Nanobody mutations against the KH domain of Staphylococcus aureus Era

Target, the type-2 KH domain of the GTPase Era: TSEEIPHAIGVNVDRMVKESEDRVHIEATIYVERDSQKGIVIGKGGKKLKEVGKRARRDIEMLLGSKVYLELWVKVQR

Starting nanobody (VHH): QVQLVESGGGLVQAGGSLRLSCAASGYTSGIIGYGWFRQAPGKEREGVAAMFFRGGLTLYADSVKGRFTISRDKGKNTVYLQMDSLKPEDTATYYCAALQRLSPSKKKRHWGQGTQVTVSS

Structure prediction before any mutation:
Amino acid sequence: TSEEIPHAIGVNVDRMVKESEDRVHIEATIYVERDSQKGIVIGKGGKKLKEVGKRARRDIEMLLGSKVYLELWVKVQR
Amino acid sequence: QVQLVESGGGLVQAGGSLRLSCAASGYTSGIIGYGWFRQAPGKEREGVAAMFFRGGLTLYADSVKGRFTISRDKGKNTVYLQMDSLKPEDTATYYCAALQRLSPSKKKRHWGQGTQVTVSS
């Protein structure tokens, strides 16, 4: 929601691959409208994005019942 | 308690479409996301699609990406799986799941009973 990923206009999952019976690799991109919004989403030293990823990973793991390796990217959609 | 009831399954020709519904009832406060899973005979249950309300995250298995769409009815406790361009390998029992936050540190996953989808060639 907006509370966890401010200014995001969309999220695309670029890759989702099952690596073993109980491990899934996910790569996803968060899209924003402007470069200034990219900085807000990432946060100082990448801390905000890391926290968003940690929370998302835990929820995805709970729902899927698998360990999840989650990589997040932020891009400006023009 | 949360109850999930799937519907919309059936028999369809390859290339056809179906829309599955999952209606949640009971104590639904705290649901943070839904998932669709499927299980074919002799195979393990696999995740097909998921959506989380916070952040707008949607996930699709690579095998269904571009063909299946998860969505929900705004303001209602119903989630859908639109399945287009169906293939015989999509034949399976499809299950809905919901992830519920009961407290800051406690979450629970709930399952529906399943609905059968059969895709004939």
């Amino acid at each position: 929601t907006s509370e966890e990923i401010p200014h995001a206009i969309g999220v695309n999952v670029d890759r989702m691959v099952k690596e073993s019976e109980d491990r899934v690799h996910i790569e996803a991109t968060i899209y924003v409208e402007r470069d200034s919004q990219k900085g807000i989403v990432i946060g100082k030293g990448g801390k905000k994005l890391k926290e968003v990823g940690k929370r998302a990973r835990r929820d995805i793991e709970m729902l899927l019942g698998s360990k999840v390796y989650l990589e997040l990217w932020v891009k400006v959609q023009r | 308690q949360v109850q999930l009831v799937e519907s919309g399954g059936g028999l369809v020709q390859a290339g056809g479409s179906l829309r599955l519904s999952c209606a949640a009832s009971g104590y639904t406060s705290g649901i943070i996301g839904y998932g669709w899973f499927r299980q074919a005979p002799g195979k393990e249950r696999e995740g097909v699609a998921a959506m989380f309300f916070r952040g707008g995250l949607t996930l699709y298995a690579d095998s269904v990406k571009g063909r299946f769409t998860i969505s929900r009815d705004k303001g209602k406790n119903t989630v859908y799986l639109q399945m287009d361009s169906l293939k015989p390998e999509d034949t399976a029992t499809y299950y809905c799941a919901a992830l519920q936050r009961l407290s800051p540190s406690k979450k629970k996953r709930h399952w529906g009973q399943g609905t059968q989808v059969t895709v004939s060639s």

The site centres on a target helix bearing A56, D59, I60, M62, L63 and L64. Beside it lie strand residues V11, V13, M16 and I26 and the acidic N-terminal loop. The binder starts with CDR1 and CDR3 against the helix and CDR2 spanning helix and strands. Numbering is sequential along each chain and follows no antibody scheme. All structures and outcomes here are computed predictions, and none comes from an assay.

Mutant 1. S103G removes a CDR3 side chain that has no lasting contact with the target. Predicted binding moves neither up nor down from the starting design, which is kept. G103 is also free of the target, which probably explains the indifference. Binder R54 loses its contact with target T1 at no apparent cost.

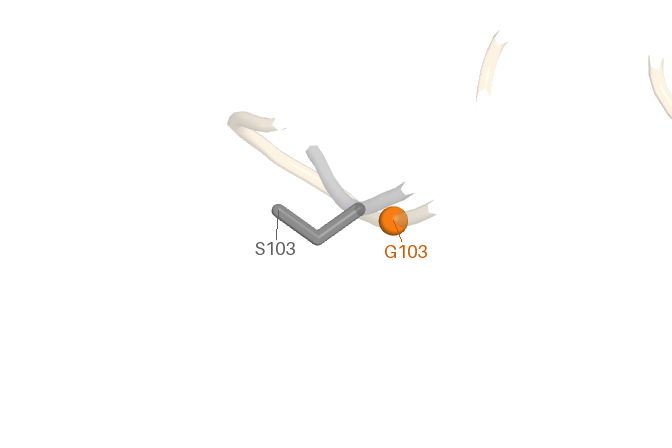
S103G, with the old side chain in gray and the new residue in orange; target residues, blue in close-ups, are too distant to appear here. In every panel, a dashed line is a polar contact in that particular model; the discussion ignores those that don't recur across predictions.

Mutant 2. L57R puts a charge in CDR2, where the leucine rests against target V11 and I60. In the prediction, this looks like a large step backward. The binder cannot be placed with confidence, but a likely reason is that this nonpolar patch offers nothing to compensate for burying a charge.

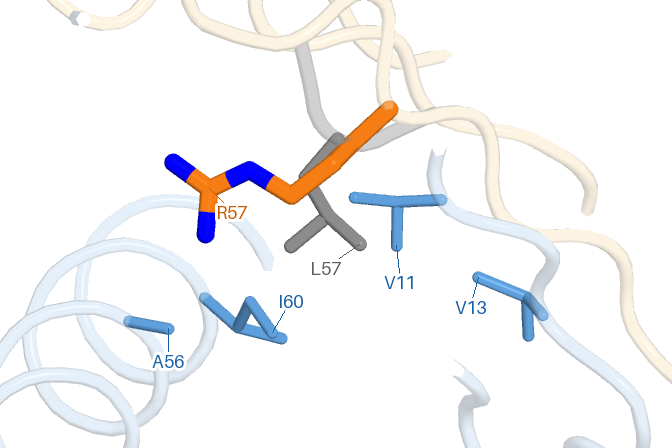
L57R with target V11, V13, A56 and I60.

Mutant 3. L57F exchanges the same leucine on target V11 and I60 for an aromatic residue. The mutant is predicted to bind about as strongly as the best design so far and is not kept. F57 covers both residues, though binder R109 loses its hydrogen bond to the target L64 backbone. Hydrophobic character seems to matter more here than exact shape.

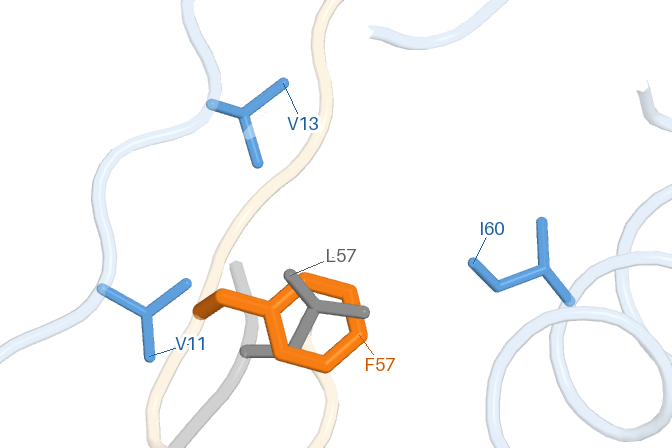
L57F with target V11, V13 and I60.

Mutant 4. G56N and L59F change CDR2 together. G56 only grazes target V11, while L59 nestles among V13, I26 and I60. Modelled binding moves downward, and no reliable pose emerges. The ring may be too bulky for the leucine's niche, or the polar asparagine may suit V11 poorly; the two effects cannot be separated.

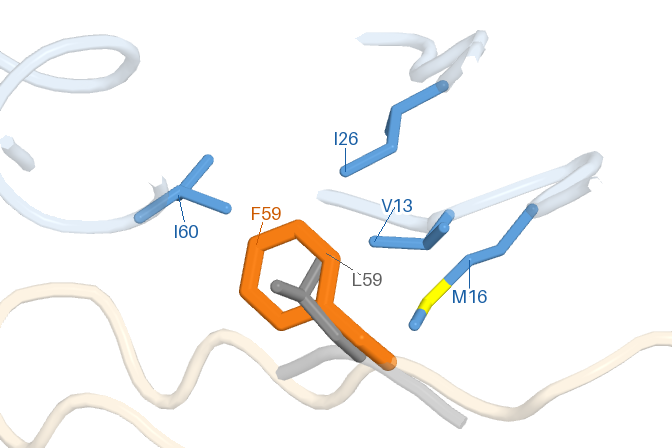
L59F with target V13, M16, I26 and I60.

Mutant 5. I32F enlarges a CDR1 residue that lies against target D59. As computed, the mutant looks like a step backward. Its position on the target is uncertain, so crowding of the aspartate by a large nonpolar ring is only a plausible explanation.

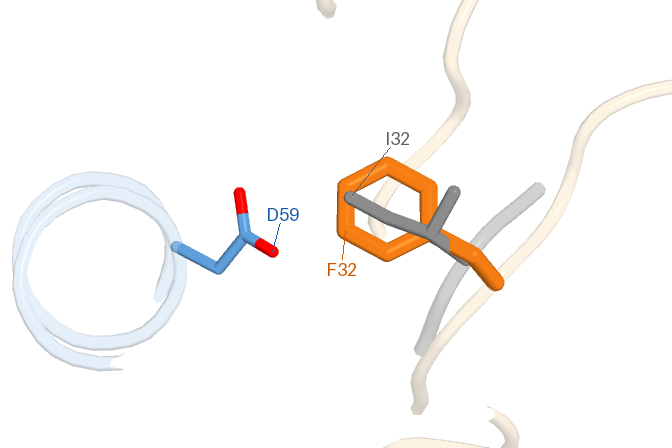
I32F with target D59.

Mutant 6. G55S alters a CDR2 glycine that brushes target I5 and V11, and L99T alters a CDR3 leucine seated on D59, M62 and L63. The mutant is expected to bind less strongly than the best design so far. Its contacts cannot be read reliably. Each mutation brings a hydroxyl near nonpolar surface, and either could be responsible.

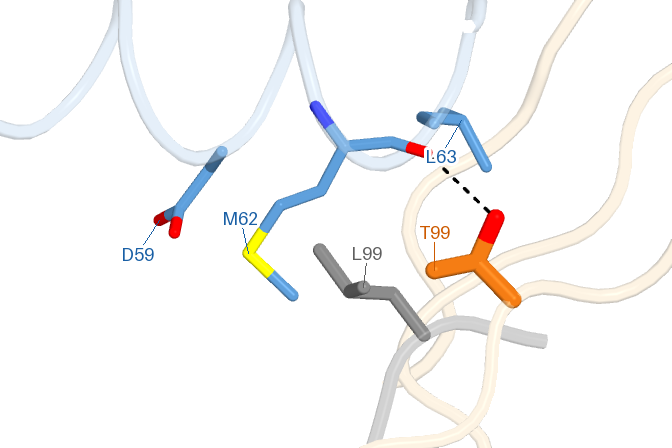
L99T with target D59, M62 and L63.

Mutant 7. Y34H changes a CDR1 tyrosine at the edge of target L63, while L99Y replaces the leucine on D59, M62 and L63. Predicted binding moves sharply downward, leaving no trustworthy pose. A tyrosine at 99 may be too large to fit against the helix, although the smaller, polar histidine at 34 could also contribute.

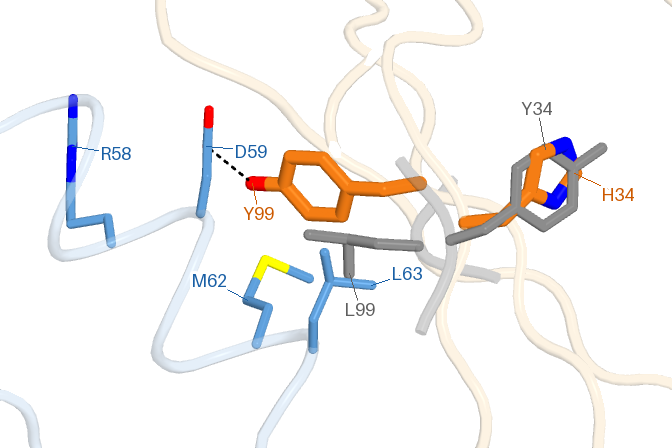
L99Y and Y34H with target R58, D59, M62 and L63.

Mutant 8. R54L removes the charge from a CDR2 residue that leans on target T1. The prediction looks like a wash. L54 only skims target S2, E3 and E4. Binder K65 loses its hydrogen bond to the target V13 backbone, and binder R109 trades one at target L64 for one at M62. The arginine appears dispensable in this design.

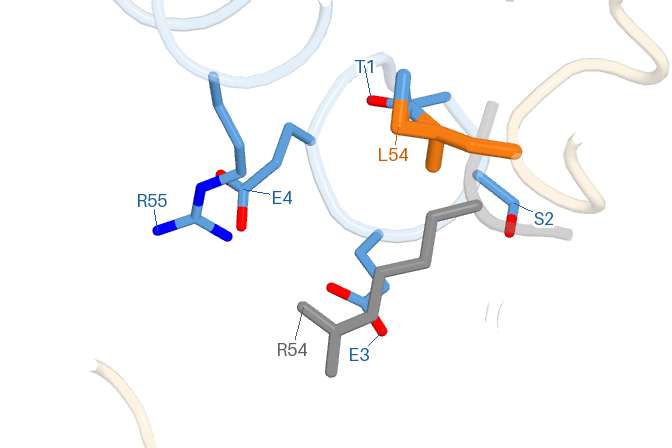
R54L with target T1, S2, E3, E4 and R55.

Mutant 9. T58E adds a negative charge at a CDR2 position that scarcely reaches target V13. The mutant is computed to bind about as strongly as the best design so far. E58 stays just as peripheral, presumably leaving its charge in solvent, and binder R54 slips off target T1.

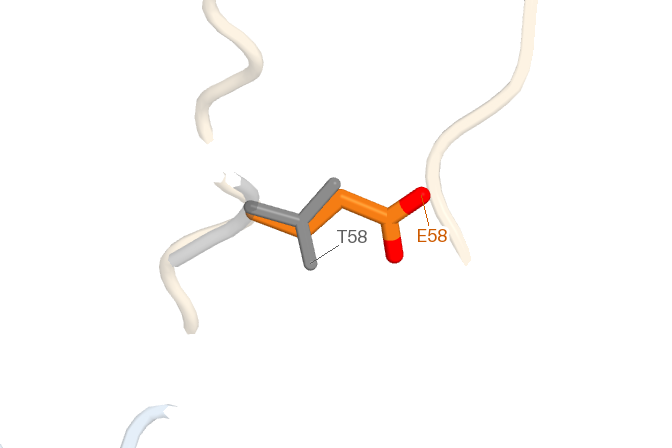
T58E, with no target residue near enough to show.

Mutant 10. L59G deletes the CDR2 side chain lodged among target V13, I26 and I60. Modelled binding moves downward, so the starting design is still the best so far. There is no dependable pose, but this single mutation suggests that the leucine's hydrophobic packing matters. Glycine may also loosen the local backbone.

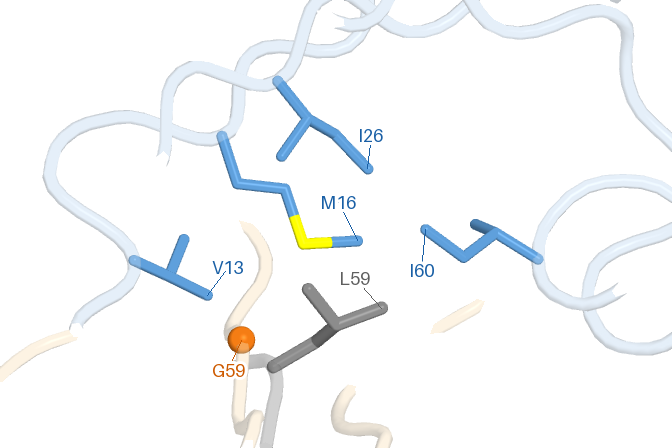
L59G with target V13, M16, I26 and I60.

Mutant 11. G56L puts a hydrophobic side chain on the CDR2 glycine that grazes target V11. In the prediction it looks like an improvement, and it is carried forward. L56 lies lightly along target A8, I9, G10 and V11, and binder F53 gains packing against I5 and A56. Meanwhile binder L57 leaves target I60, and binder L59 and K65 lose their contacts with V13. The leucine's own contacts are faint, so the gain may come from a reseating of CDR2.

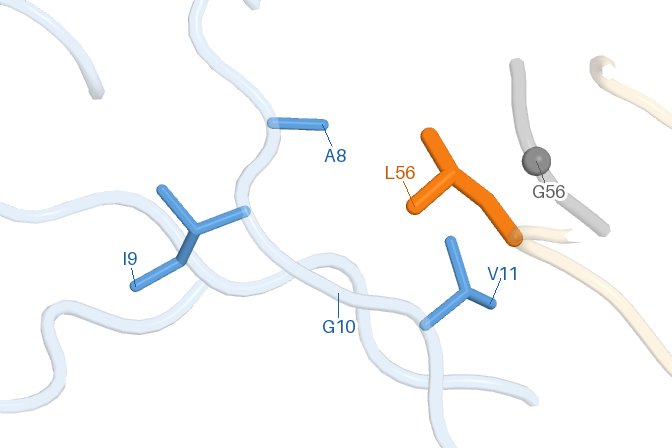
G56L with target A8, I9, G10 and V11.

Mutant 12. G55M lengthens the neighbouring CDR2 residue, which now has no consistent target contact. The mutant is predicted to bind more strongly than the best design so far and replaces it. M55 settles on target A56, while binder R54 gains contact with E4 and binder L56 with A8 and I9. Binder F53 gives up target I5 and A56, and binder L57 gives up V11. The flexible, nonpolar methionine probably helps by reaching helix surface that glycine cannot.

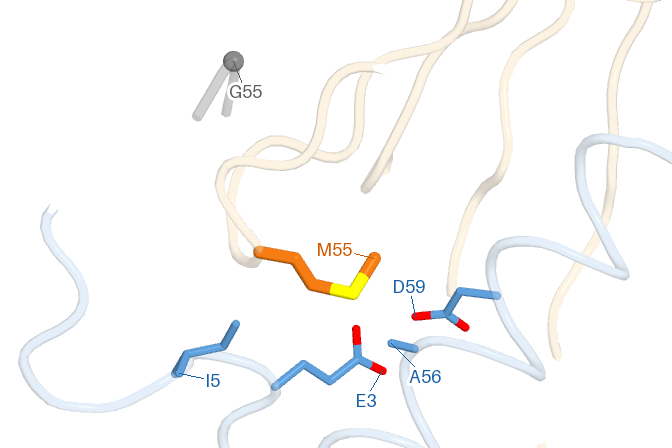
G55M, with the old binder laid onto the new pose, beside target E3, I5, A56 and D59.

Mutant 13. I32T makes a CDR1 residue polar, and L99V shortens one in CDR3. At this stage I32 only brushes target D59, while L99 sits on D59, M62 and L63. Computed binding moves upward, and both mutations are kept. T32 hydrogen-bonds to D59, and V99 keeps M62 and L63 while leaving D59. Binder R109 gains packing on target M62, binder R101 meets the like-charged target R55, and binder L56 loses I9. The aspartate may prefer a hydroxyl to hydrocarbon neighbours, but neither mutation can be credited alone.

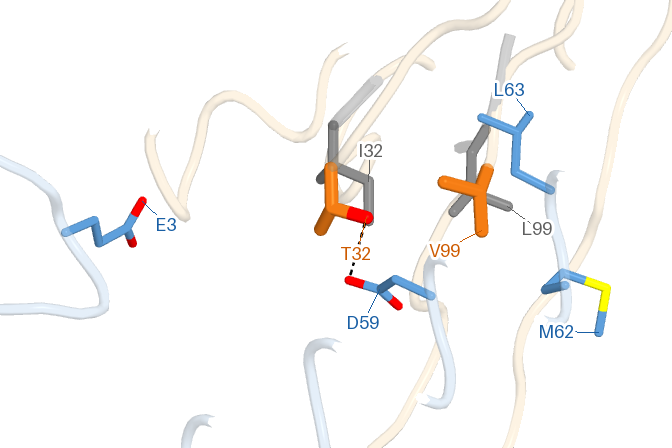
L99V and I32T with target E3, D59, M62 and L63.

Mutant 14. F53H puts a more polar ring at a CDR2 position that now just reaches target S2. As modelled, it looks like a wash and is not kept. H53 has no persistent contact, while the backbone of binder R54 gains hydrogen bonds to the backbone of target E3 and E4. With M55 present, the ring at 53 seems to contribute little.

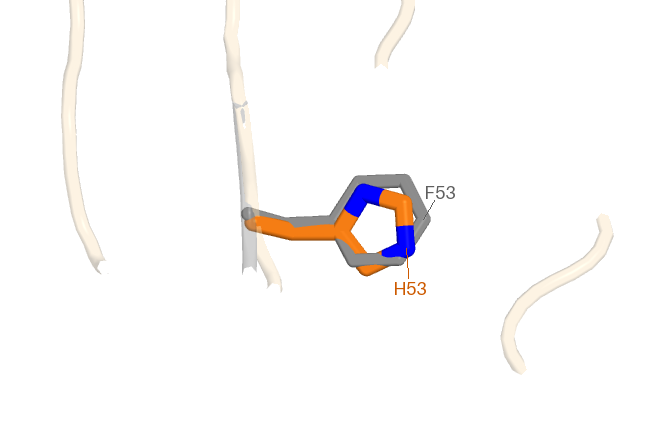
F53H, with no target residue near enough to show.

Mutant 15. K108R swaps one positive side chain for another in CDR3, at the fringe of target M62. The mutant is expected to bind about as strongly as the best design so far, which stays. R108 makes the same glancing contact, as might be expected of a conservative change at the rim.

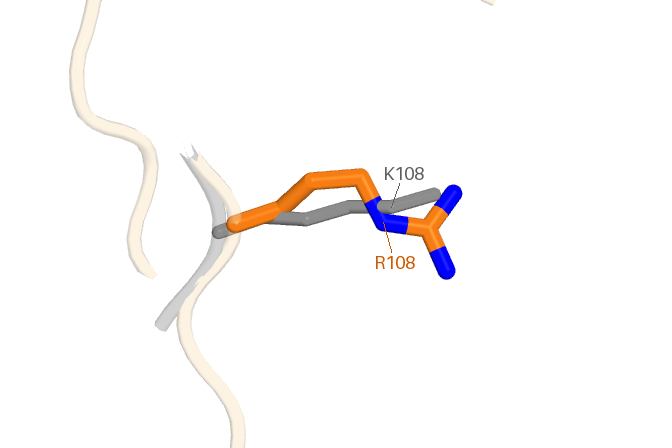
K108R, with no target residue within drawing range.

Mutant 16. K107Q and R109F remove two positive charges from CDR3. K107 lies against target M62 and the like-charged R58. R109 rests on M62 and L63 and hydrogen-bonds to their backbone. Predicted binding moves steeply downward. Both new residues retain the packing, and Q107 adds a hydrogen bond to target D59. Others form between binder R54 and target E4, and between binder S105 and target R58. The F109 ring, however, cannot donate hydrogen bonds to the carbonyls at the helix end. That loss is the likeliest cause, though R109F is not tested alone.

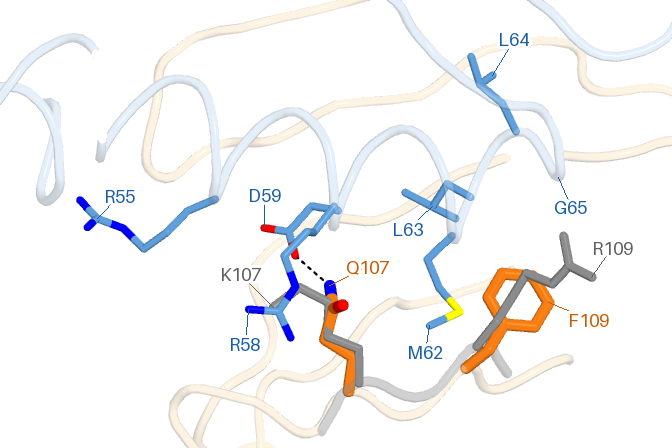
K107Q and R109F with target residues including R58, D59, M62, L63 and L64.

Mutant 17. T58Y places a large ring at the CDR2 position bordering target V13. The computed result looks like a wash, and the mutation is dropped. Y58 still hardly meets V13, and binder R54 gains a backbone hydrogen bond with target E4. As with glutamate, the side chain probably points away from the interface.

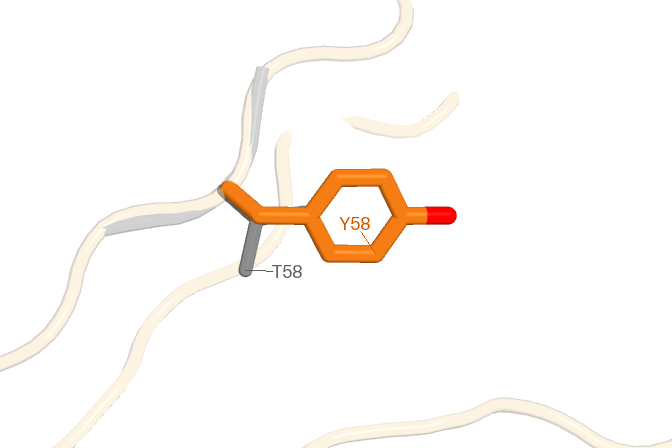
T58Y, with no target residue near enough to show.

Mutant 18. L59P replaces the CDR2 leucine now set against target V13, M16 and I26. The mutant is predicted to bind far less strongly than the best design so far. P59 keeps only M16, although binder L57 picks up V13. Proline probably leaves the hydrophobic patch underfilled and may also distort the binder's strand.

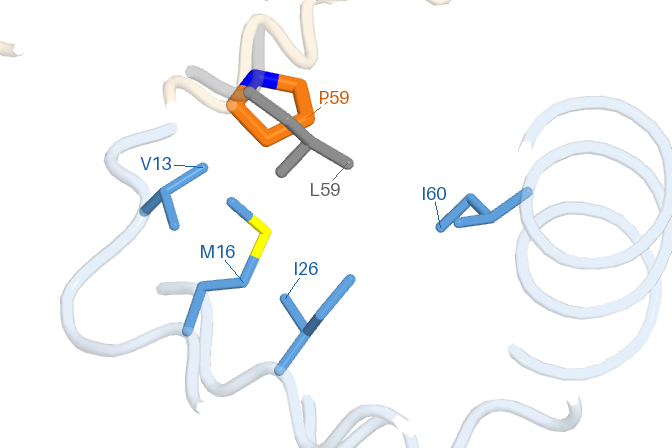
L59P with target V13, M16, I26 and I60.

The best design overall is mutant 13, which carries I32T, G55M, G56L and L99V. It is predicted to bind far better than the starting design, and its interface is modelled with confidence.

Final sequence: QVQLVESGGGLVQAGGSLRLSCAASGYTSGITGYGWFRQAPGKEREGVAAMFFRMLLTLYADSVKGRFTISRDKGKNTVYLQMDSLKPEDTATYYCAAVQRLSPSKKKRHWGQGTQVTVSS

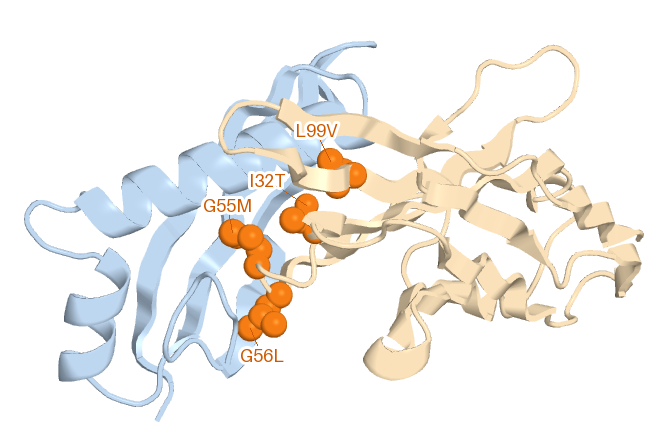
The whole final complex, with the target in pale blue, the binder in pale orange and the side chains that differ from the start as orange spheres.

Against this target, the predictions favor a hydrophobic CDR2 spread across helix and strands. Binder M55 covers target I5, V52 and A56, binder L56 covers S2, A8 and V11, and binder L59 covers V13, M16 and I26. Position 57, beside target I60, accepts leucine or phenylalanine. Binder F37 and F52 also lie on the helix, but no mutant tests them.

Around this core, the predictions favor well-placed hydrogen bond donors. Threonine at binder 32 serves target D59, paired with a compact valine at 99 on M62 and L63, and arginine at 109 engages the backbone at the helix end. In the final model, binder R54 also forms a salt bridge with target E3, and binder R101 with E4 and D59, though their worth is not isolated. The substitutions tried at binder 53, 54, 58, 103 and 108 make little predicted difference.

The predictions disfavor arginine at binder 57, phenylalanine at 32, and glycine or proline at 59. They also disfavor the pairs G56N with L59F, G55S with L99T, Y34H with L99Y, and K107Q with R109F. Those pairs suggest, without isolating a cause, avoiding polar groups on the nonpolar patches, aromatic rings at 59 and 99, and the loss of the donor at 109.